The target is a DUF2147 domain-containing protein from Hyphomicrobiales.

Target sequence: MHRLAIFAVIAAFIMQATPSWAAGRDPWVGEYGINCPKAQCRIEITHTRGKNYHLRFVAADRMNAAKVLCKADIPMVRGRLEFTPSEQYDDGLSGSYKSDPLVWAIRTVVDGSIQFFVNNTKCGRFNMMGEYAPIGD

Starting minibinder: QKIVDYSTEEVKFLIQANAFLAKNLYQKTGDAEKAYKKLFKWLNELKAQANDENKKLIEKVMKFIEEHKGEDPEDVFDKVMEFAQSQ

In silico complex, binder last:
């Protein structure tokens, strides 16, 4: 009796100690920065519902982050992206924005950077296309 | 490889996307030869799947790249995206 009770207590304790981050952490959600001329530029990715995400681009004054120079809000859908038979991504974001019928984002697993493609539409004078690095953790 | 009935606009988009990925590879590695090799591989894969009209478009893009290879690779990838968009 004591042998079975000891094993059950250990198993229950281990299962109760399982960190909840595995259930709730979203690798896409966060802030990401890029160098841009005479400004500080970033994207902010949030989860909306299900496969729906929101990408916000912000260009702010280099010396005053509260002074927004341009902002773009882009609904995105999480799913598979296929460019060629040998260049496929199981987990990407896609959407549309103004004169761009398809914009997309790919996350680099090793460093969490975001490759954001938006070729035809700028935010004011700012080219939003590029590779963004995570800001913090 | 199986023929895929891409529209011309879809092919233009895929060319631009692959040029952007090649530009990013070049920026990370500094290896122009590797970036061009990847881009040509991807463009040949698209060409193999494309109908006759879009094969000609892809070949025109590949010729444009060869004509510009002497320039700064970052500039070449940007020009490829613009060239494909304008077709």
């Amino acid at each position: 009796m004591h042998r079975l009770a000891i094993f059950a207590v250990i198993a229950a304790f281990i299962m109760q100690a399982t960190p909840s981050w595995a259930a709730g952490r979203d690798p896409w959600v966060g802030e990401y920065g890029i160098n841009c001329p005479k400004a500080q530029c970033r994207i902010e990715i949030t989860h909306t519902r299900g496969k729906n995400y929101h990408l916000r681009f912000v260009a702010a004054d280099r010396m005053n982050a509260a002074k927004v120079l341009c902002k773009a809000d882009i609904p995105m859908v999480r799913g598979r992206l296929e460019f060629t038979p040998s260049e496929q991504y199981d987990d990407g974001l896609s959407g549309s924005y103004k004169s761009d019928p398809l914009v997309w984002a790919i996350r680099t697993v090793v460093d969490g950077s975001i490759q954001f493609f938006v070729n035809n539409t700028k935010c004011g004078r700012f080219n939003m296309m590029g590779e963004y690095a995570p800001i913090g953790d | 490889q199986k023929i895929v009935d891409y529209s011309t606009e879809e092919v233009k988009f895929l060319i631009q996307a692959n040029a952007f990925l090649a530009k990013n590879l070049y920026q990370k590695t500094g290896d122009a030869e590797k970036a061009y090799k990847k881009l040509f591989k991807w463009l040949n894969e698209l060409k193999a799947q494309a109908n006759d009209e879009n094969k000609k478009l892809i070949e025109k893009v590949m010729k444009f790249i060869e004509e510009h290879k002497g320039e700064d690779p970052e500039d070449v990838f940007d020009k490829v995206m613009e060239f494909a968009q304008s077709q």

All structures and effects here are computed, not measured, and rest on a model's assessment of the predicted interface.

## Round 1

The starting design is the first template, and only an improvement replaces it. Its Phe20, on helix 1, lies against target Trp104, Gln115, Phe116, Phe117, Met129 and Gly130. With the mutation Phe20 to Asp, would the binder hold the target more firmly?

Prediction: No, less firmly. No reliable pose emerges, probably because burying a charge in this largely nonpolar patch is costly.

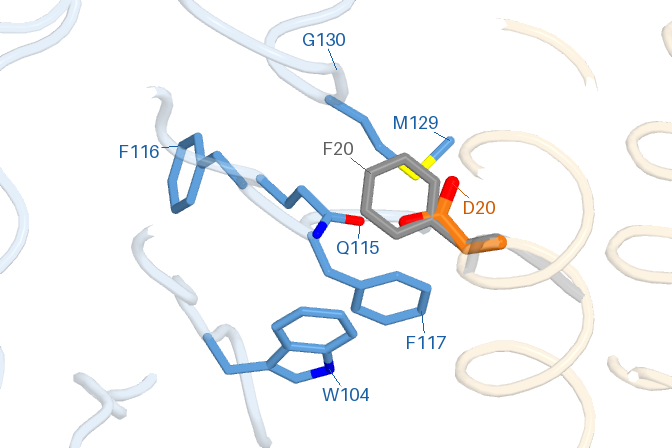
Phe20 to Asp, overlaid on the template pose, with the old side chain gray, the new one orange and target residues, including Trp104 and Phe117, blue. In every panel, a dashed line is a polar contact in that particular model; the text goes by what most predictions agree on, which may be fewer bonds.

## Round 2

Binder Glu45, on helix 2, hydrogen-bonds to target Thr84 and Ser86, including the serine's backbone, and touches Pro85. Would Glu45 to Trp be a gain or a loss for binding?

Prediction: A loss. The binder's placement becomes uncertain, likely because a bulky indole cannot accept the carboxylate's hydrogen bonds.

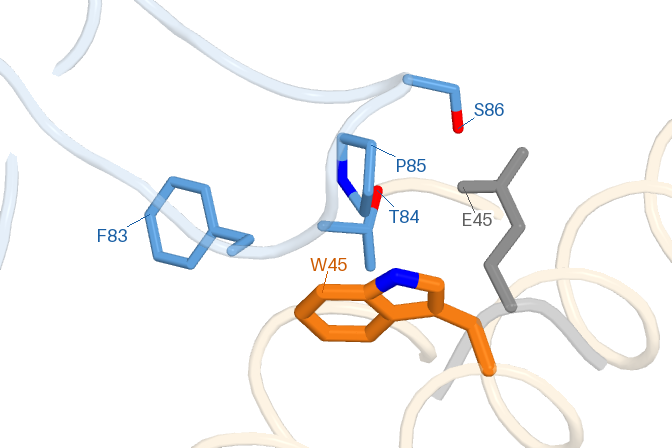
Glu45 to Trp, beside target Phe83 through Ser86.

## Round 3

Binder Lys41, on helix 2, only grazes target Ser86. If Lys41 to Ala goes in, is the complex more or less stable?

Prediction: About equally stable, so the template stays. Alanine makes no lasting contact, while binder Lys28 gains a salt bridge to target Asp111. Lys41 seems to contribute little.

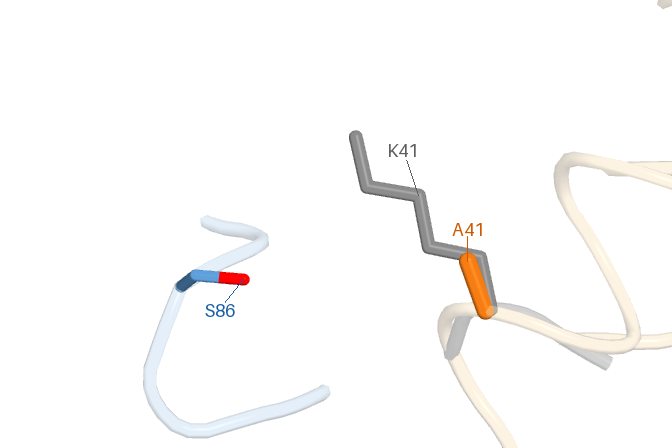
Lys41 to Ala, near target Ser86.

## Round 4

Binder Leu21, on helix 1, rests against target Phe83, Glu87 and Trp104. Binder Gln85, on helix 4, hydrogen-bonds to target Asn120. Would Leu21 to Gln with Gln85 to Leu give a firmer hold?

Prediction: No, a weaker one, without a dependable pose. Lost nonpolar packing, a lost hydrogen bond or both could be responsible.

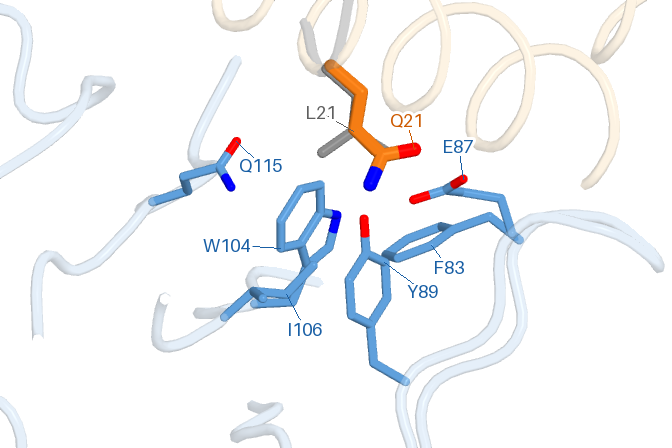
Leu21 to Gln, overlaid on the template pose near target Phe83, Glu87 and Trp104.

## Round 5

On binder helix 1, Phe20 occupies the patch around target Phe117, and Lys28 forms a salt bridge with target Glu131. Would Phe20 to Trp with Lys28 to Met help or hurt binding?

Prediction: They hurt, and the model finds no convincing arrangement. Tryptophan may be too large, and methionine cannot keep the salt bridge, but their effects cannot be separated.

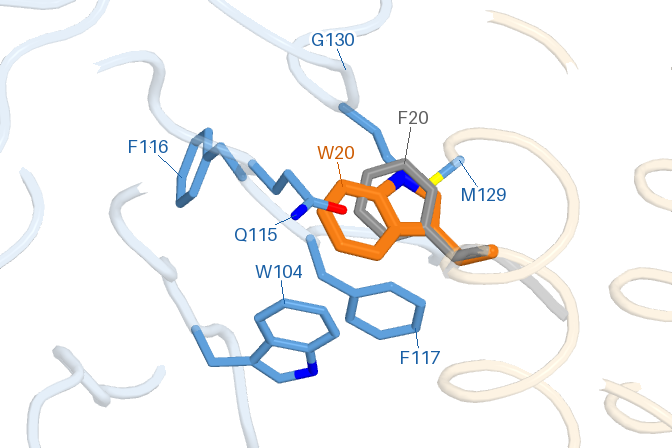
Phe20 to Trp, overlaid on the template pose near target Trp104, Phe117 and Met129.

## Round 6

Binder Glu45 has polar partners in target Thr84 and Ser86. Does Glu45 to Ile make the complex more or less stable?

Prediction: Less stable, with no trustworthy pose. Isoleucine's side chain forms no hydrogen bonds, and packing alone apparently cannot replace them.

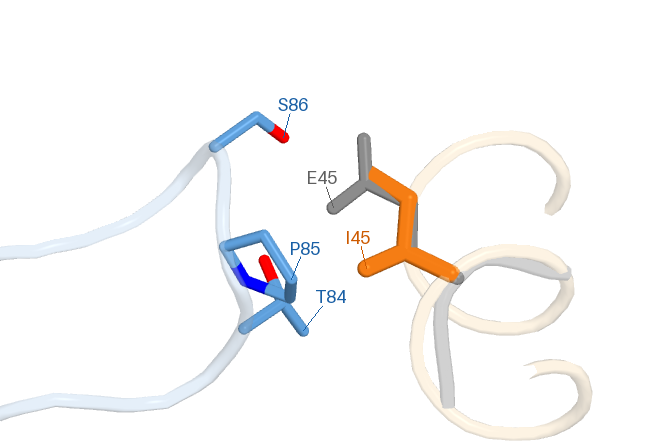
Glu45 to Ile, overlaid on the template pose near target Thr84 through Ser86.

## Round 7

Binder Leu21 touches target Phe83, Glu87 and Trp104. With Leu21 to Glu, would the binder grip more tightly?

Prediction: No, less tightly. Its position is unresolved, plausibly because the new acid would sit among aromatic rings and beside another negative charge.

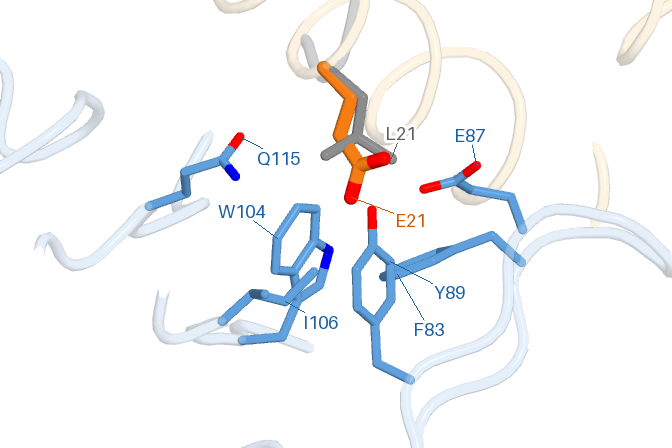
Leu21 to Glu, overlaid on the template pose near target Phe83, Glu87 and Trp104.

## Round 8

Binder Gln16, on helix 1, touches target Phe117 and hydrogen-bonds to Asn119. One turn along, binder Phe20 spans the patch from target Trp104 to Met129. Would Gln16 to Arg with Phe20 to Val be a gain or a loss?

Prediction: A large gain, and both mutations enter the template. Arg16 hydrogen-bonds to the backbones of target Val118 and Asn119 and to the Asn119 side chain, and touches Met129. Val20 sits against target Gln115 and Phe117.

Nearby, binder Glu10 gains target Leu102, binder Leu14 trades target Phe83 for Trp104, and binder Ala17 and Leu21 lose that tryptophan. Arginine's reach may secure the target loop while the smaller valine lets the helix settle, but neither mutation can be credited alone.

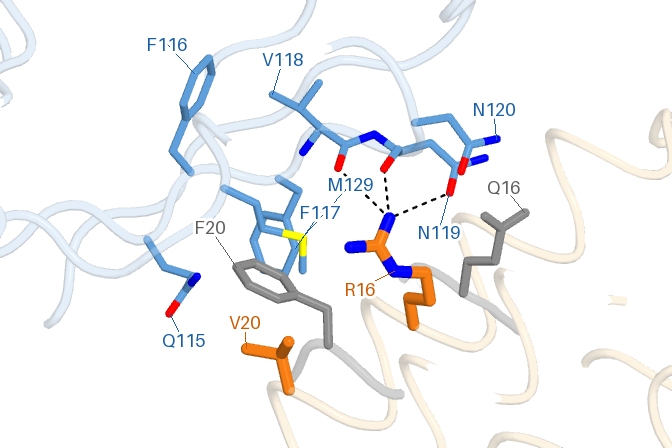
Gln16 to Arg and Phe20 to Val, beside target Gln115 through Asn120 and Met129.

## Round 9

Tyr6, in a binder loop, has no persistent contact with the target. If Tyr6 to Arg goes in, is the complex more or less stable?

Prediction: More stable, and Arg6 joins the template. It has no persistent contact either, so the contacts do not explain the improvement.

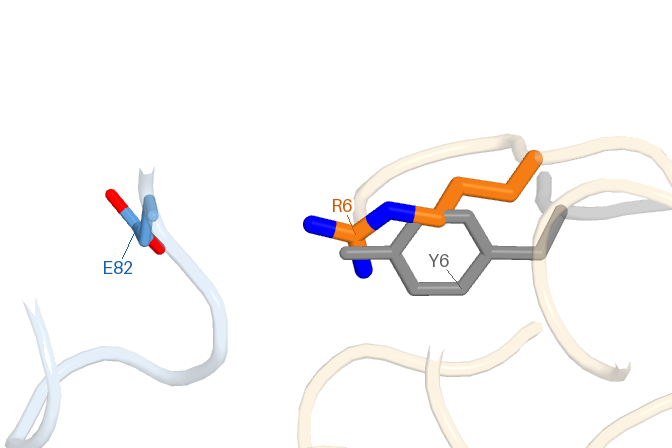
Tyr6 to Arg, shown with target Glu82.

## Round 10

Binder Arg16 hydrogen-bonds to the backbone and side chain of target Asn119. With Arg16 to Thr, would the binder hold on more firmly?

Prediction: No, far less firmly. Threonine only brushes Asn119, and the binder shifts. Among other changes, its Phe13 leaves target Trp104 and Phe117 for Pro101, while its Ala17 and Val20 meet target Trp104. Threonine is probably too short to secure the loop.

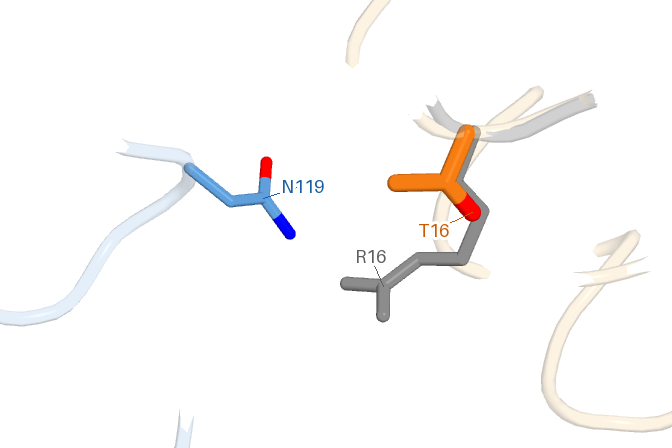
Arg16 to Thr near target Asn119, with the template overlaid on the new pose.

## Round 11

Binder Val20 contacts target Gln115 and Phe117, and binder Gln49, on helix 2, contacts target Pro85. Would Val20 to Glu with Gln49 to Met strengthen or weaken binding?

Prediction: They weaken it greatly, leaving no credible pose. An acid at position 20 is the likely problem, as in round 1, though methionine may contribute.

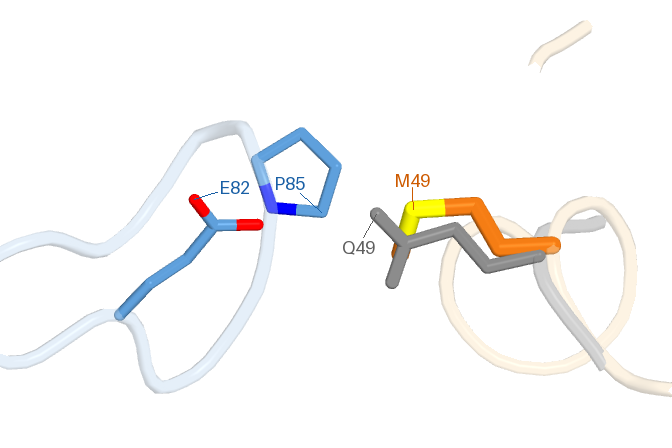
Gln49 to Met, overlaid on the template pose near target Glu82 and Pro85.

## Round 12

On binder helix 1, Phe13 nestles among target Leu102, Trp104, Phe117 and Asn119, and neighboring Leu14 touches the same tryptophan. Do Phe13 to Tyr and Leu14 to Phe make the complex more or less stable?

Prediction: Far less stable. The binder cannot be placed reliably, perhaps because this snug region cannot accommodate the added hydroxyl, the extra ring or both.

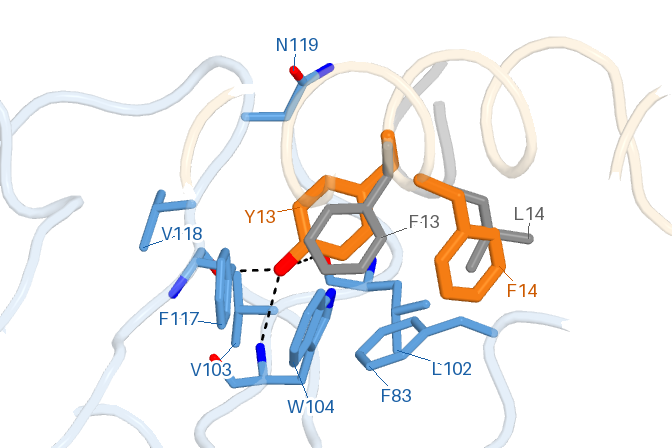
Phe13 to Tyr and Leu14 to Phe, beside target Leu102, Trp104 and Phe117.

## Round 13

Binder Glu45 still hydrogen-bonds to target Thr84 and Ser86. Would Glu45 to Lys give a tighter grip?

Prediction: No, a much looser one. Lysine merely skims target Pro85 and the pose moves. Binder Arg6 gains a salt bridge to target Glu82, but binder Glu10, Arg16 and Trp42 lose packing. The site appears to need a hydrogen-bond acceptor, which lysine's charged amine is not.

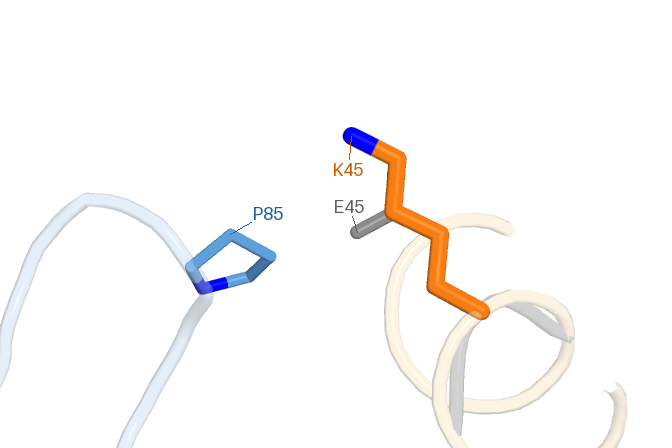
Glu45 to Lys near target Pro85, with the template overlaid on the new pose.

## Round 14

On binder helix 1, Ala17 fits against target Phe83 and Phe117, and Asn18 hydrogen-bonds to the backbone of target Phe83. Would Ala17 to Leu with Asn18 to Ile be a gain or a loss?

Prediction: A large loss, with no well-defined pose. Leucine may overfill alanine's space, or the beta-branched isoleucine may fit poorly, and the pair leaves this open.

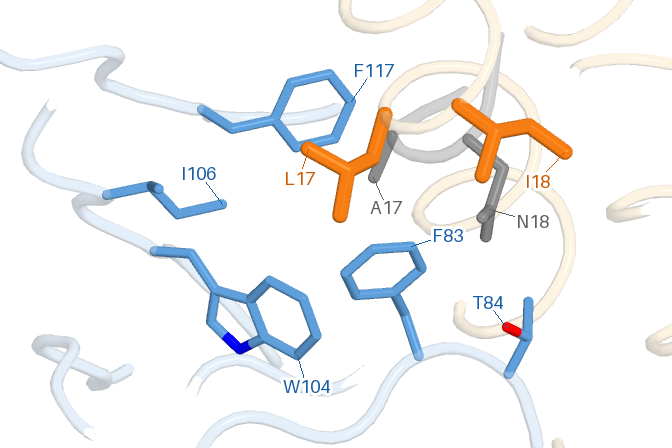
Ala17 to Leu and Asn18 to Ile, beside target Phe83, Thr84 and Phe117.

## Round 15

Binder Trp42, on helix 2, lies against target Thr84 and Glu87. If Trp42 to Lys goes in, is the complex more or less stable?

Prediction: Much less stable. Lysine keeps both contacts, adding a hydrogen bond to target Ser86 and a salt bridge to Glu87, so the contacts do not account for the result. The indole may bury more surface or support the binder's own fold.

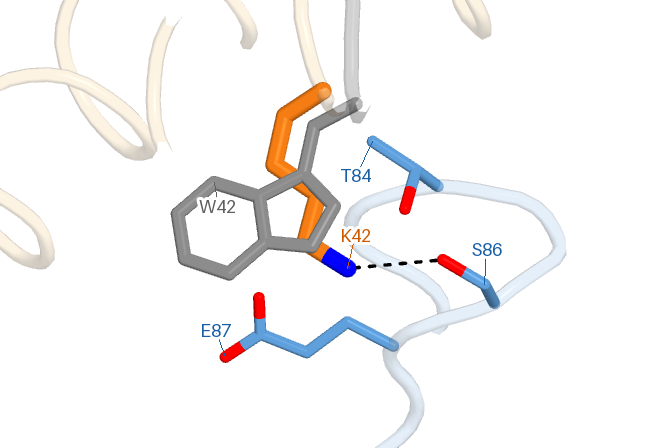
Trp42 to Lys, beside target Thr84, Ser86 and Glu87.

## Round 16

Binder Glu45 reaches the hydroxyls of target Thr84 and Ser86 and the serine's backbone. With Glu45 to Asn, would the binder hold more firmly?

Prediction: No, far less firmly, and its placement is doubtful. Polarity alone seems insufficient, since asparagine lacks glutamate's length and charge.

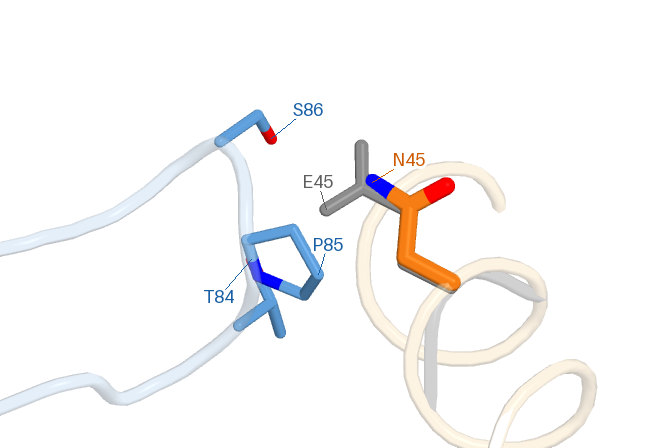
Glu45 to Asn, overlaid on the template pose near target Thr84 through Ser86.

## Round 17

Binder Glu10, on helix 1, touches target Pro101 and Leu102, while binder Glu45 bonds to target Thr84 and Ser86. Would Glu10 to Asp with Glu45 to Leu help or hurt binding?

Prediction: They hurt badly, and no clear pose remains. Earlier rounds point to the lost Glu45 hydrogen bonds, although shortening Glu10 may also matter.

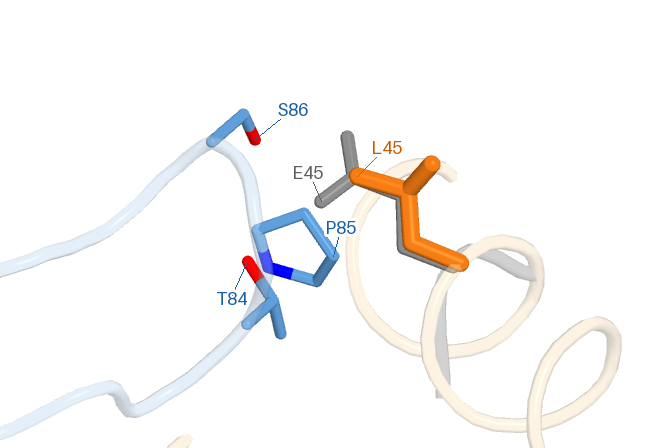
Glu45 to Leu, overlaid on the template pose near target Thr84 through Ser86.

## Round 18

Binder Asn18 hydrogen-bonds to the backbone of target Phe83. Does Asn18 to Leu make the complex more or less stable?

Prediction: Far more stable, and Leu18 enters the template. It gives up the hydrogen bond and rests on target Thr84, which binder Leu46 no longer touches. Nonpolar packing here probably outweighs a bond that requires stripping water from an amide.

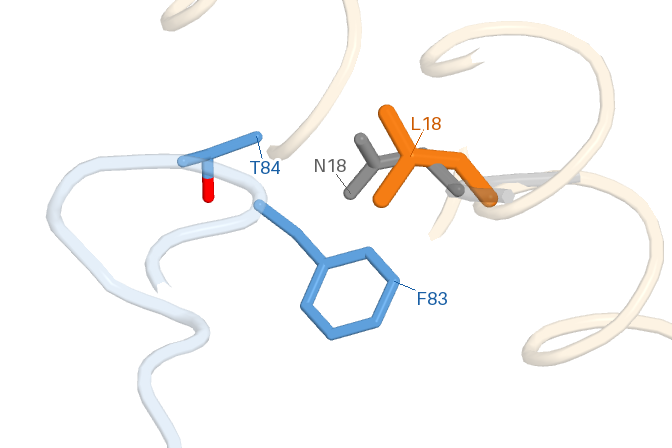
Asn18 to Leu, beside target Phe83 and Thr84.

## Round 19

Binder Leu18 now leans on target Thr84. Would Leu18 to Glu give a firmer hold?

Prediction: No, a far weaker one, so leucine stays. Glutamate scarcely meets target Phe83 and Thr84, presumably because its charge favors water over this surface.

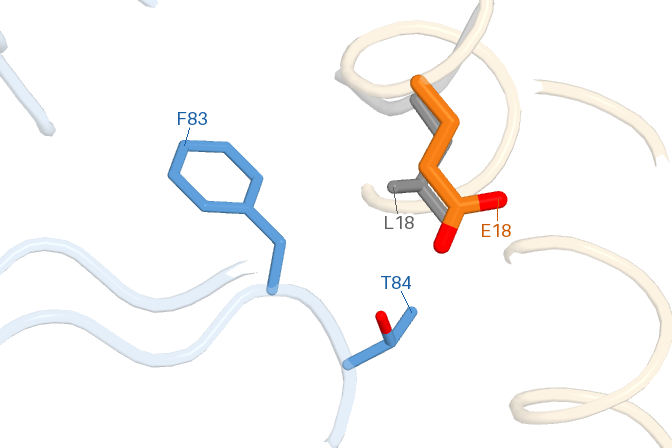
Leu18 to Glu, beside target Phe83 and Thr84.

## What the target favors

The best design carries Tyr6 to Arg, Gln16 to Arg, Asn18 to Leu and Phe20 to Val. Its interface is modelled with confidence, and it is predicted to bind far better than the start.

Final sequence: QKIVDRSTEEVKFLIRALAVLAKNLYQKTGDAEKAYKKLFKWLNELKAQANDENKKLIEKVMKFIEEHKGEDPEDVFDKVMEFAQSQ

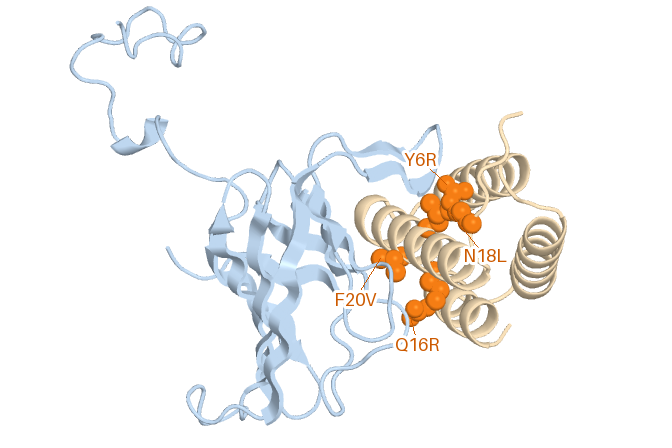
The final complex, with the target pale blue, the binder pale orange and the mutated side chains as orange spheres.

The predictions favor a nonpolar face on binder helix 1, laid across target Phe83, Thr84, Leu102, Trp104 and Phe117. The binder supplies it with Phe13, leucines at 14, 18 and 21, and the compact Ala17 and Val20. Acids at 18, 20 or 21 fare poorly. Larger residues at 13, 14 and 17, and tryptophan at 20, also look unfavorable, though they appear only in paired mutations.

Around that face, the modelled interface favors long polar side chains: binder Arg16 for target Asn119, and binder Glu45 for target Thr84 and Ser86. Binder Arg6 helps for no evident reason, and Trp42 is preferred to lysine despite lysine's added bonds. The predictions argue against shortening Arg16 and, most consistently, against replacing Glu45, where aromatic, aliphatic, amide and basic substitutes all do worse.